The surface this binder covers is a largely hydrophobic stretch of helix and neighbouring strand, bordered by loops and basic side chains. It belongs to an NAD(P)-binding domain-containing protein from flowering plants (Mesangiospermae), and the binder is an antibody Fv. All structures and binding effects here are computed predictions, not experimental measurements.

Target sequence: MSGKVVCVTGASGYIASWLVKLLLQKGYAVKGSVRDPEEPKKTEHLRQLEGANERLHLLKGNLLEGFI

Starting design: VH: QVQLVESGGNVVQPGRSLRLSCTASGFTFSDFQMHWVRQAPDKGLEWVAIILYNGKIKFYADSVKGRFTISRDNSKDTLYLQMNSLRAEDTAVYYCAKFYDYDDDEEIEYVWGQGTTVTVSS VL: DIQMTQSPSTLSASVGDRVTITCRASQSIKDHLAWYQQKPGKAPKLLIYKASSLESGVPSRFSGSGSGTEFTLTISGLQPDDFATYYCQQLGDGLTFGQGTKVEIK

In silico complex, binder last:
């Protein structure tokens, strides 16, 4: 376990969501930027992924916001 | 304008190695994951590999795992595919691709290079 | 893991015809499907994304529909430029392509 955090921009996008799933499966913590973290229709599939409760952090942001 | 240009395809014998390159322009290369996709003659498209922005996290199709290595040099805006232990079934056109979508799909950008041809035959 | 089955494999048609191509996913991918056109010696060209959204610059005679497991690409009023091979791509879990449909002149 490296303890590393990986950033994924546009995490609710189709390819980005697949990457979030793979990263969580490998034990990474993931910071995902999304336009609206409060919109269940766009984030529900991410929050249901195995490991997401503990290691997925969705942040409101544009492409580069939320990763500093 | 996003452009992807592949090179390094060749005719080689089985068991040999080949390295493909893809030069990117028109976007900030180091911000995006990059893909290789291949197409065998008279067959469909097969995803091969992905590499994340920092070059450290990689995923492969089962058909190439252990033989192919994807890598990138962000200082040169260049993506690579090292292909070892080549087999006849690796014969294909290899495409470099940027597959990007963002929330609400308002920012869709699925861009392919022209492809580079790898032929593995005796 | 998600398999895409495209039908038909080959389709013969005349200019002016309405043609329909179908893709079926082995499990639900919601609307996470793209359609591509490919001509010999060229890279695939995006036509439709999100199952039904037309890419900029693509003629309106192309349309996509479907969700879940069954998706359709329709070309209304086939033109000479439309004789090509068409692929679907799922983006729901990984990246998987259909095997392609070749549209040929009758």
């Amino acid at each position: 376990m490296s303890g590393k955090v990986v950033c994924v921009t546009g995490a609710s996008g189709y390819i980005a969501s697949w990457l979030v799933k793979l990263l969580l499966q490998k034990g990474y913590a993931v910071k995902g930027s999304v336009r609206d973290p409060e919109e269940p229709k766009k984030t529900e599939h991410l929050r249901q992924l195995e490991g997401a409760n503990e290691r997925l952090h969705l942040l409101k942001g544009n492409l580069l916001e939320g990763f500093i | 304008q996003v452009q992807l240009v592949e090179s390094g395809g060749n005719v080689v014998q089985p068991g040999r190695s080949l390295r493909l390159s893809c030069t990117a322009s028109g976007f900030t290369f180091s911000d995006f994951q990059m893909h290789w996709v291949r197409q065998a003659p008279d067959k469909g498209l097969e995803w091969v590999a992905i590499i994340l922005y920092n070059g450290k996290i990689k995923f492969y199709a089962d058909s190439v795992k252990g033989r192919f290595t994807i890598s990138r040099d962000n200082s040169k805006d260049t993506l690579y595919l090292q292909m070892n232990s080549l087999r006849a079934e690796d014969t294909a056109v290899y495409y470099c691709a940027k597959f990007y979508d963002y929330d609400d799909d308002e920012e869709i950008e699925y861009v392919w290079g022209q492809g580079t041809t790898v032929t593995v035959s005796s | 893991d998600i398999q895409m089955t495209q039908s038909p494999s080959t389709l013969s048609a005349s200019v002016g015809d309405r043609v329909t191509i179908t893709c079926r996913a082995s499990q639900s991918i919601k609307d996470h499907l793209a359609w591509y056109q490919q001509k010999p010696g060229k890279a695939p060209k995006l036509l439709i994304y999100k199952a039904s959204s037309l890419e900029s610059g693509v003629p309106s005679r192309f349309s996509g529909s479907g969700s879940g497991t069954e998706f359709t690409l329709t070309i209304s009023g086939l033109q000479p430029d439309d004789f090509a091979t068409y692929y679907c791509q799922q983006l729901g879990d990984g990246l998987t392509f259909g095997q392609g449909t070749k549209v040929e002149i009758k």

Binder residues are marked HC (heavy chain) or LC (light chain), and unmarked residues are the target's. Numbering runs sequentially along each chain. Every round is compared with the parent sequence, the best design up to that point.

## Round 1

Does valine in place of HC Ile57 reduce affinity for the target?

No, it raises predicted affinity, and the swap is kept. In CDR-H2, isoleucine rests against Val6, Leu23 and Tyr28, while the shorter valine only grazes them. Lighter contact does not itself explain a gain, though the smaller side chain may fit more easily.

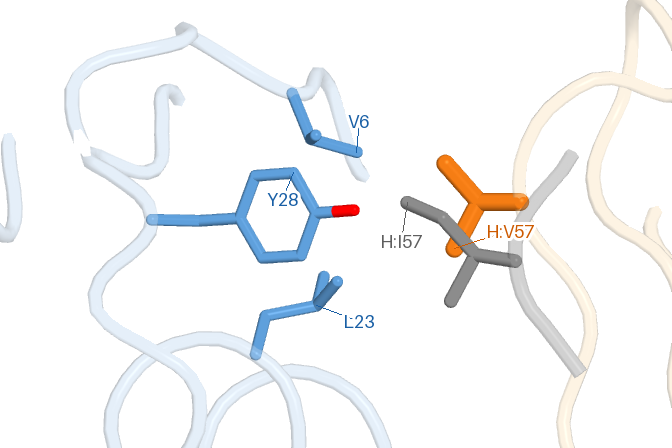
Valine in place of HC Ile57 beside Val6, Leu23 and Tyr28, with the old side chain gray, the new one orange and target residues blue. Here and below, any dashes link polar atoms that lie close in one sampled model; a bond that most other predictions lack is treated as absent in the text.

## Round 2

Do valine in place of HC Ile50 and serine in place of HC Lys56 make the binder stick better?

Yes, modelled binding improves, and both CDR-H2 swaps carry forward. Valine keeps isoleucine's hydrophobic contact with Leu19, and HC 56 has no lasting target contact in either form. Elsewhere, HC Tyr102 gains a hydrogen bond to the Gly61 backbone. Neither swap can be credited alone.

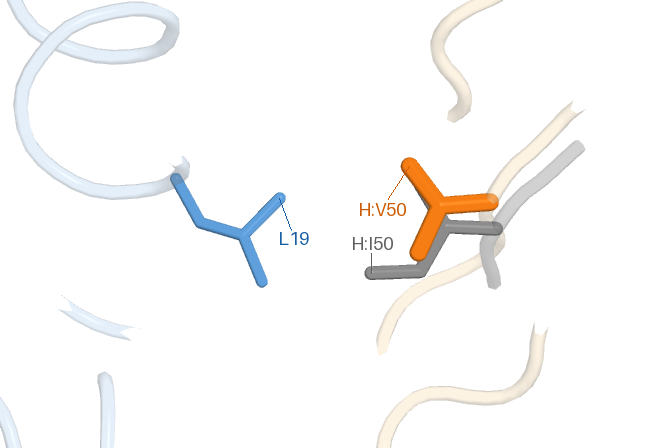
Valine in place of HC Ile50, beside Leu19.

## Round 3

With leucine in place of HC Val57, is the binder tighter or looser?

Looser, by prediction, so valine stays. Both side chains lie against Val6 and Tyr28, leaving the loss unexplained by contacts. Since valine also outperforms isoleucine, this spot probably favors a compact residue.

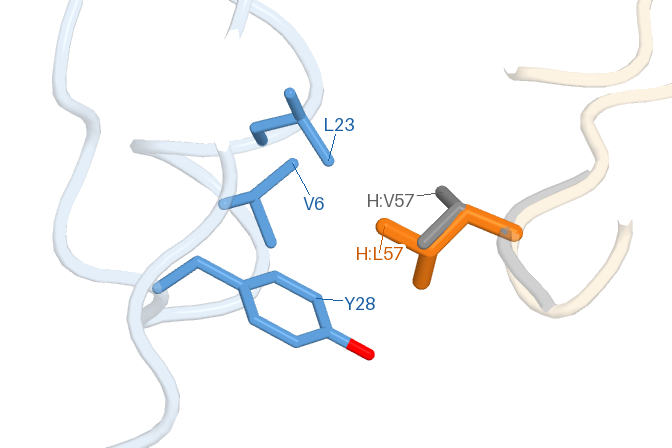
Leucine in place of HC Val57, with Val6, Leu23 and Tyr28.

## Round 4

Would a variant with glutamate in place of HC Tyr53, serine in place of HC Asp104 and asparagine in place of LC Asp93 be preferred?

No, the parent sequence is predicted to bind better. Glutamate preserves hydrogen bonding to Thr9 but loses the ring's contact with Val8, and neutral asparagine gives up the salt bridge to Lys21. Serine's new hydrogen bond to Arg35 apparently does not make up for these losses.

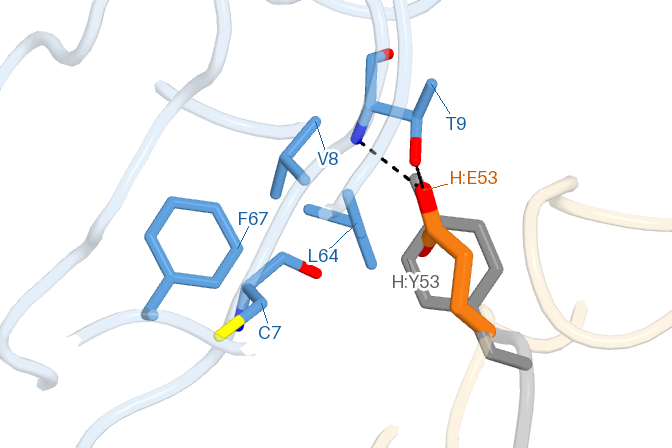
Glutamate in place of HC Tyr53, with Cys7, Val8, Thr9, Leu64 and Phe67.

## Round 5

Do phenylalanine in place of HC Tyr53 and arginine in place of HC Asp103 reduce affinity?

Yes, computed affinity falls, and the pair is dropped. Lacking a hydroxyl, phenylalanine forfeits hydrogen bonding to Thr9 and settles against Cys7 and Leu64. In CDR-H3, arginine trades a backbone hydrogen bond with Lys42 for bonds to His45 and the Ser12 backbone. The lost polar contacts may outweigh the new ones.

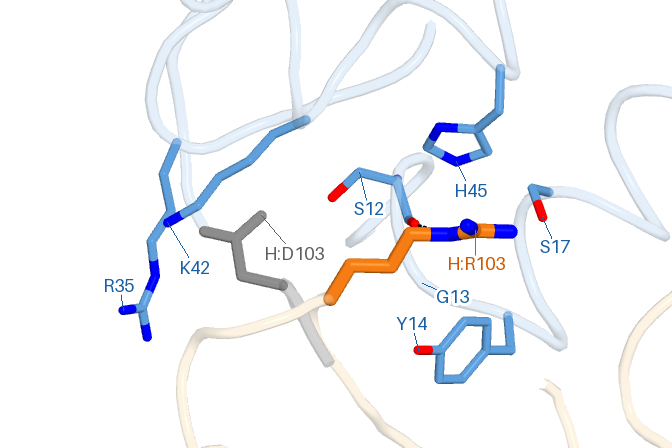
Arginine in place of HC Asp103, with Ser12, Tyr14, Arg35, Lys42 and His45.

## Round 6

Is binding improved by alanine in place of HC Val57, glutamate in place of HC Asp103 and aspartate in place of HC Glu106?

No, predicted binding stays roughly level, and the parent sequence stands. Alanine lets go of Val6 and Tyr28 and only brushes Leu23. Glutamate moves from Lys42 to Arg35, hydrogen bonding to its backbone, while HC 106 has no stable contact either way. Gains and losses may cancel.

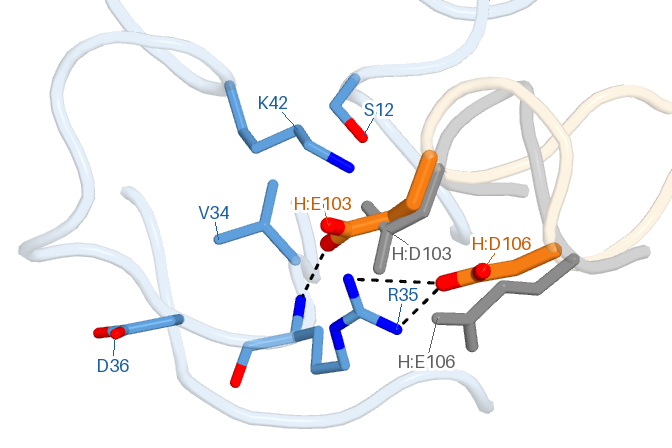
Glutamate in place of HC Asp103 and aspartate in place of HC Glu106, with Ser12, Arg35, Asp36 and Lys42.

## Round 7

Do serine in place of HC Asp31, histidine in place of HC Gln33 and phenylalanine in place of HC Tyr53 give a tighter or a looser binder?

Tighter in the model, and all three are kept. In CDR-H1, serine meets Leu63 and bonds to Thr9 through its backbone, where aspartate made only glancing contact. Histidine extends glutamine's Leu19 contact to Val8 and Thr9, hydrogen bonding to the latter's side chain and backbone. Phenylalanine nestles among Cys7, Thr9, Leu64 and Phe67.

Histidine plausibly takes over the tyrosine hydroxyl's polar role, which would explain the contrast with round 5, although no swap is isolated.

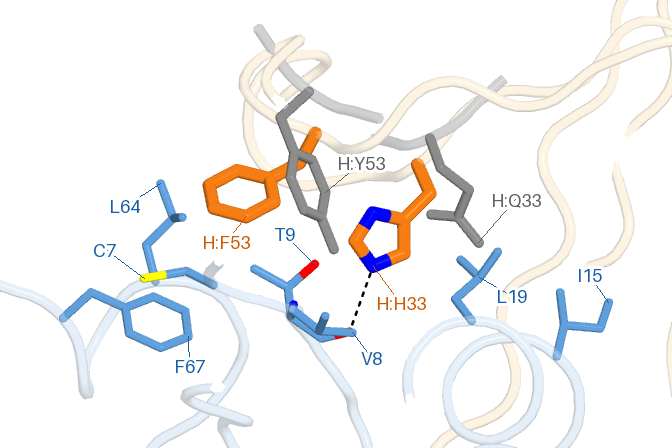
Phenylalanine in place of HC Tyr53 and histidine in place of HC Gln33, with Cys7, Val8, Thr9, Leu19, Leu64 and Phe67.

## Round 8

Would glycine in place of HC Phe53, together with alanine in place of HC Phe99, be preferred?

No, the parent sequence is expected to bind far better. Glycine vacates the patch around Cys7, Leu64 and Phe67, and alanine cannot reach Ile15. The binder shifts on the target, and HC His33 loses a hydrogen bond to Thr9. One or both rings likely anchor the interface.

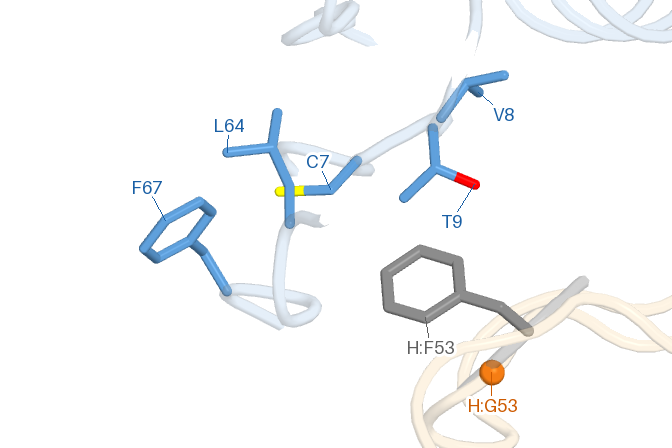
Glycine in place of HC Phe53, with Cys7, Val8, Thr9, Leu64 and Phe67.

## Round 9

Do tyrosine in place of HC Phe32, phenylalanine in place of HC Leu52 and alanine in place of LC Gly94 reduce affinity?

Yes, predicted affinity drops sharply, and none is kept. Tyrosine retains the Leu63 contact, phenylalanine presses more fully against Val6, Val8, Leu19 and Leu23, and alanine leans on Trp18. However, HC His33 no longer nestles against Thr9, nor HC Val57 against Tyr28, so the added bulk may displace useful neighbours.

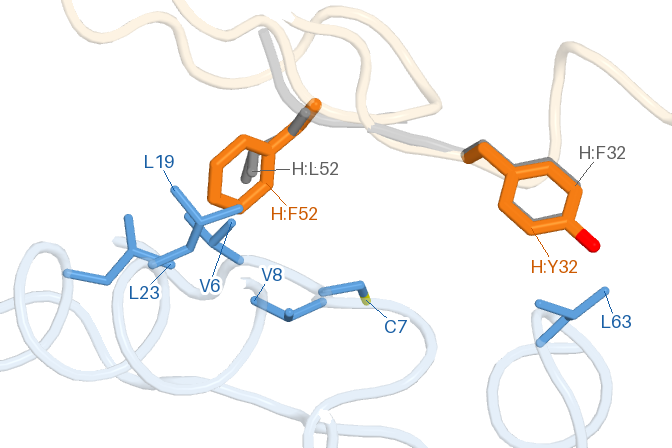
Phenylalanine in place of HC Leu52 and tyrosine in place of HC Phe32, with Val6, Val8, Leu19, Leu23 and Leu63.

## Round 10

Do glutamate in place of LC Asp93 and methionine in place of LC Leu95 help the binder stick?

No, computed binding hardly moves, so the parent sequence remains. Both CDR-L3 swaps conserve the chemistry: the acid still pairs with Lys21, and the hydrophobic side chain still meets Ile15. Elsewhere, HC Ser31 picks up Leu64 while HC Phe99 loses Ile15.

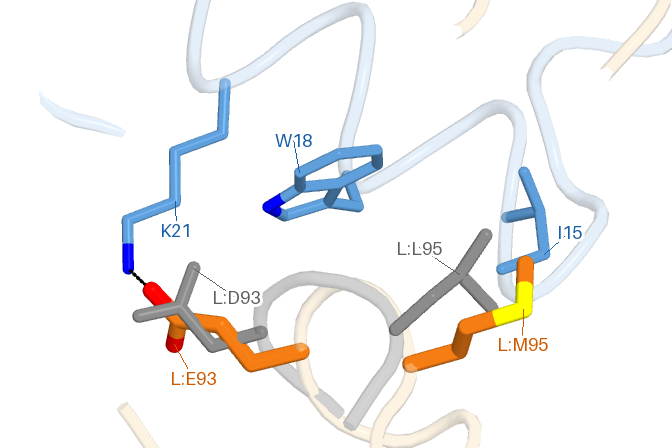
Glutamate in place of LC Asp93 and methionine in place of LC Leu95, with Ile15, Trp18 and Lys21.

## Round 11

With asparagine in place of HC Phe53 and glutamate in place of LC Asp93, is binding tighter or looser?

Much looser, by prediction, and the pair is discarded. Small, polar asparagine leaves Leu64 and Phe67 and only skims Cys7 and Thr9, while HC His33 loses contacts with Thr9. Glutamate keeps the Lys21 salt bridge and appears tolerated in round 10, making the missing ring the likelier cause.

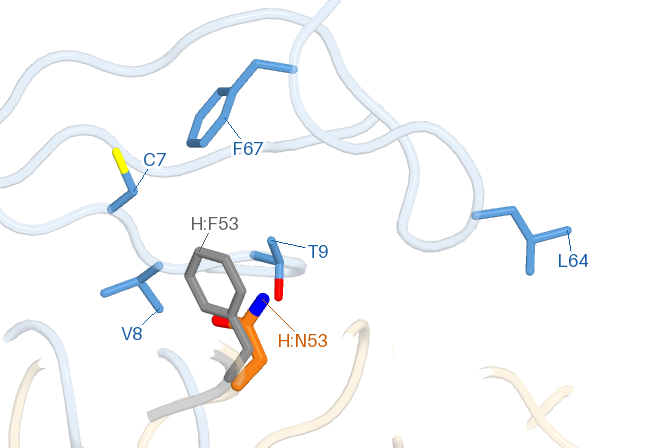
Asparagine in place of HC Phe53, with Cys7, Val8, Thr9, Leu64 and Phe67.

## Round 12

Would a variant with arginine in place of HC Asp103 and leucine in place of LC Glu55 be preferred?

Yes, it is predicted to bind better and becomes the parent sequence. Aspartate only grazes the target, whereas the longer arginine lies along Tyr14 and hydrogen bonds to His45 and the Ser12 backbone. HC Tyr100 also gains a bond to Arg35. LC 55, in CDR-L2, makes no lasting contact before or after.

Arginine is the more visible contributor, but it is not tested alone, and round 5 suggests that its value depends on the surrounding sequence.

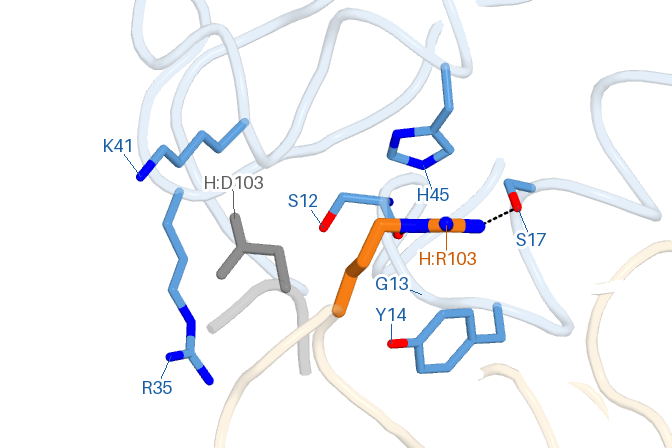
Arginine in place of HC Asp103, with Ser12, Tyr14, Arg35 and His45.

## Round 13

Do tryptophan in place of HC Phe53 and arginine in place of HC Tyr110 reduce affinity?

Yes, modelled affinity declines, and neither carries forward. Tryptophan keeps phenylalanine's partners and adds a hydrogen bond to the Cys7 backbone. Arginine largely abandons tyrosine's contact with Ile15, and HC Tyr100 and HC Tyr102 lose their bonds to Arg35. The cost may lie in CDR-H3, though tryptophan's bulk could contribute.

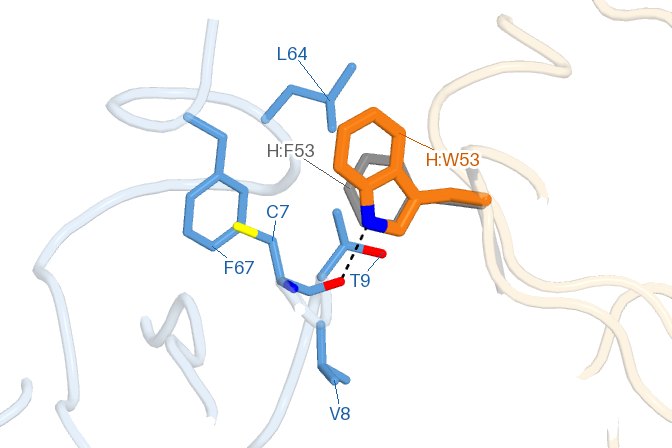
Tryptophan in place of HC Phe53, with Cys7, Val8, Thr9, Leu64 and Phe67.

## Round 14

Do aspartate in place of HC Ser31 and leucine in place of HC Phe53 strengthen binding?

No, predicted binding is far worse, and the parent sequence stands. Aspartate keeps the backbone bond to Thr9 but loses Leu63. Leucine holds only Cys7, and HC His33 again loses Thr9 contacts. Hydrophobicity alone seems insufficient at HC 53, although the returning charge at HC 31 may share the blame.

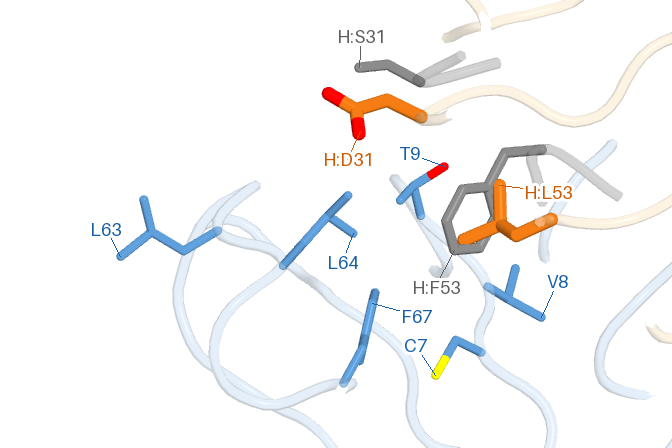
Leucine in place of HC Phe53 and aspartate in place of HC Ser31, with Cys7, Thr9, Leu63, Leu64 and Phe67.

## Round 15

Does tyrosine in place of HC Phe59 give a tighter or a looser binder?

A much looser one in the model, so phenylalanine stays. This CDR-H2 ring exchanges Leu23 and Lys26 for Leu19, keeping Leu22. HC Trp47 loses Trp18, and hydrogen bonds to Arg35 disappear, despite new HC Asp101 bonds to the Ile15 and Ala16 backbones. The added hydroxyl probably fits poorly against this greasy helix face.

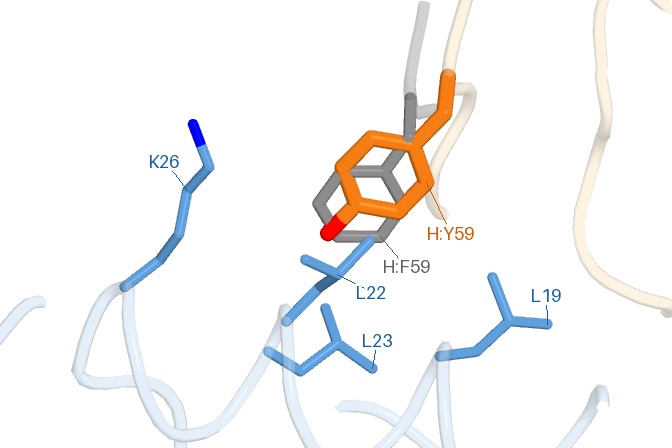
Tyrosine in place of HC Phe59, with Leu19, Leu22, Leu23 and Lys26.

## Round 16

Would isoleucine in place of HC His33 be preferred?

No, the parent sequence is predicted to bind far better. Isoleucine retains Leu19 but loses Val8, and its side chain cannot hydrogen bond to Thr9. The binder shifts, and HC Ser31 and HC Phe32 come away from Leu63. This lone swap suggests that histidine holds CDR-H1 in position.

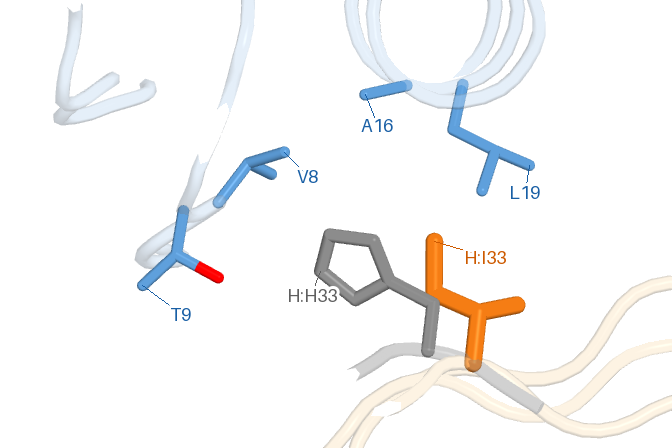
Isoleucine in place of HC His33, with Val8, Thr9, Ala16 and Leu19.

## Round 17

Do aspartate in place of HC His33 and arginine in place of LC His32 reduce affinity?

Yes, computed affinity falls, and both are dropped. Arginine preserves the CDR-L1 contact with Tyr14. Aspartate loses Val8 and Thr9 and only brushes Leu19, while HC Ser31 releases Thr9, Leu63 and Leu64. Polarity alone apparently cannot replace the histidine ring.

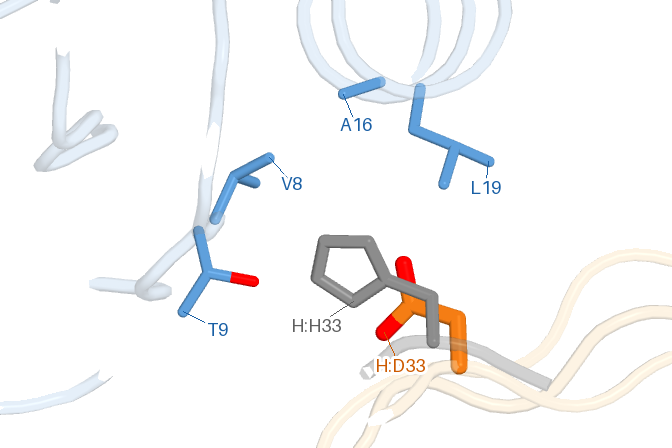
Aspartate in place of HC His33, with Val8, Thr9, Ala16 and Leu19.

## Round 18

Does phenylalanine in place of HC Tyr110 make the binder stick better?

No, predicted binding is about the same, and tyrosine stays. Either ring rests against Ile15, so the hydroxyl appears dispensable.

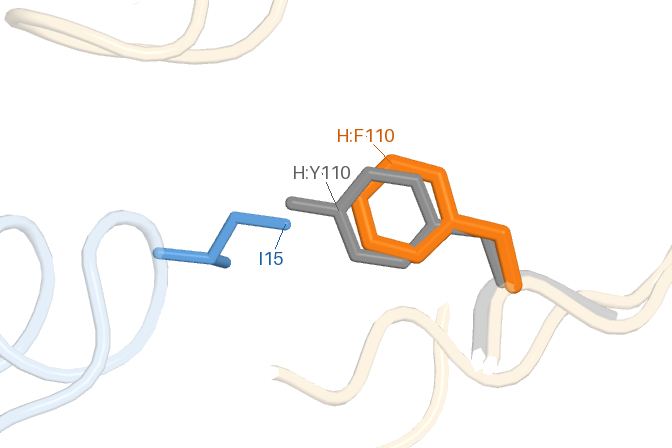
Phenylalanine in place of HC Tyr110, beside Ile15.

## What the target wants

The best design is the parent sequence from round 12, predicted to bind far better than the start and with a confidently modelled interface. It carries the new residues HC Ser31, HC His33, HC Val50, HC Phe53, HC Ser56, HC Val57, HC Arg103 and LC Leu55.

Final design: VH: QVQLVESGGNVVQPGRSLRLSCTASGFTFSSFHMHWVRQAPDKGLEWVAVILFNGSVKFYADSVKGRFTISRDNSKDTLYLQMNSLRAEDTAVYYCAKFYDYRDDEEIEYVWGQGTTVTVSS VL: DIQMTQSPSTLSASVGDRVTITCRASQSIKDHLAWYQQKPGKAPKLLIYKASSLLSGVPSRFSGSGSGTEFTLTISGLQPDDFATYYCQQLGDGLTFGQGTKVEIK

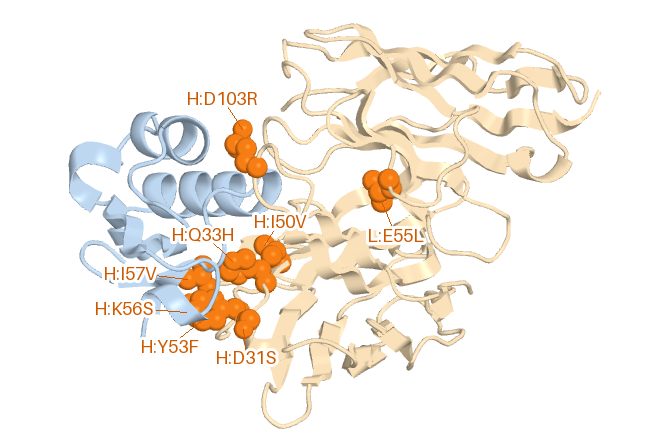
The whole final complex, with the target pale blue, the binder pale orange and side chains that differ from the start as orange spheres.

The predictions favor histidine at HC 33, where a ring can both cover Val8 and Leu19 and hydrogen bond to Thr9. Alongside it, they favor phenylalanine at HC 53 for the patch formed by Cys7, Leu64 and Phe67, and serine at HC 31 near Leu63. The helix face around Leu19, Leu22 and Leu23 suits phenylalanine at HC 59 and compact valines at HC 50 and HC 57.

Ile15 appears to want hydrophobic cover from HC 99, HC 110 and LC 95. At the polar edge, the preferred design pairs an acid at LC 93 with Lys21 and sets CDR-H3 acids against Arg35. Arginine at HC 103 reaches Ser12 and His45, though its benefit seems to depend on context.

The predictions argue against small or non-aromatic side chains at HC 53, replacing HC His33, a hydroxyl on the HC 59 ring, and extra bulk at HC 57 or, less certainly, HC 52. They give little reward for new contacts that come at the expense of the grip on Thr9.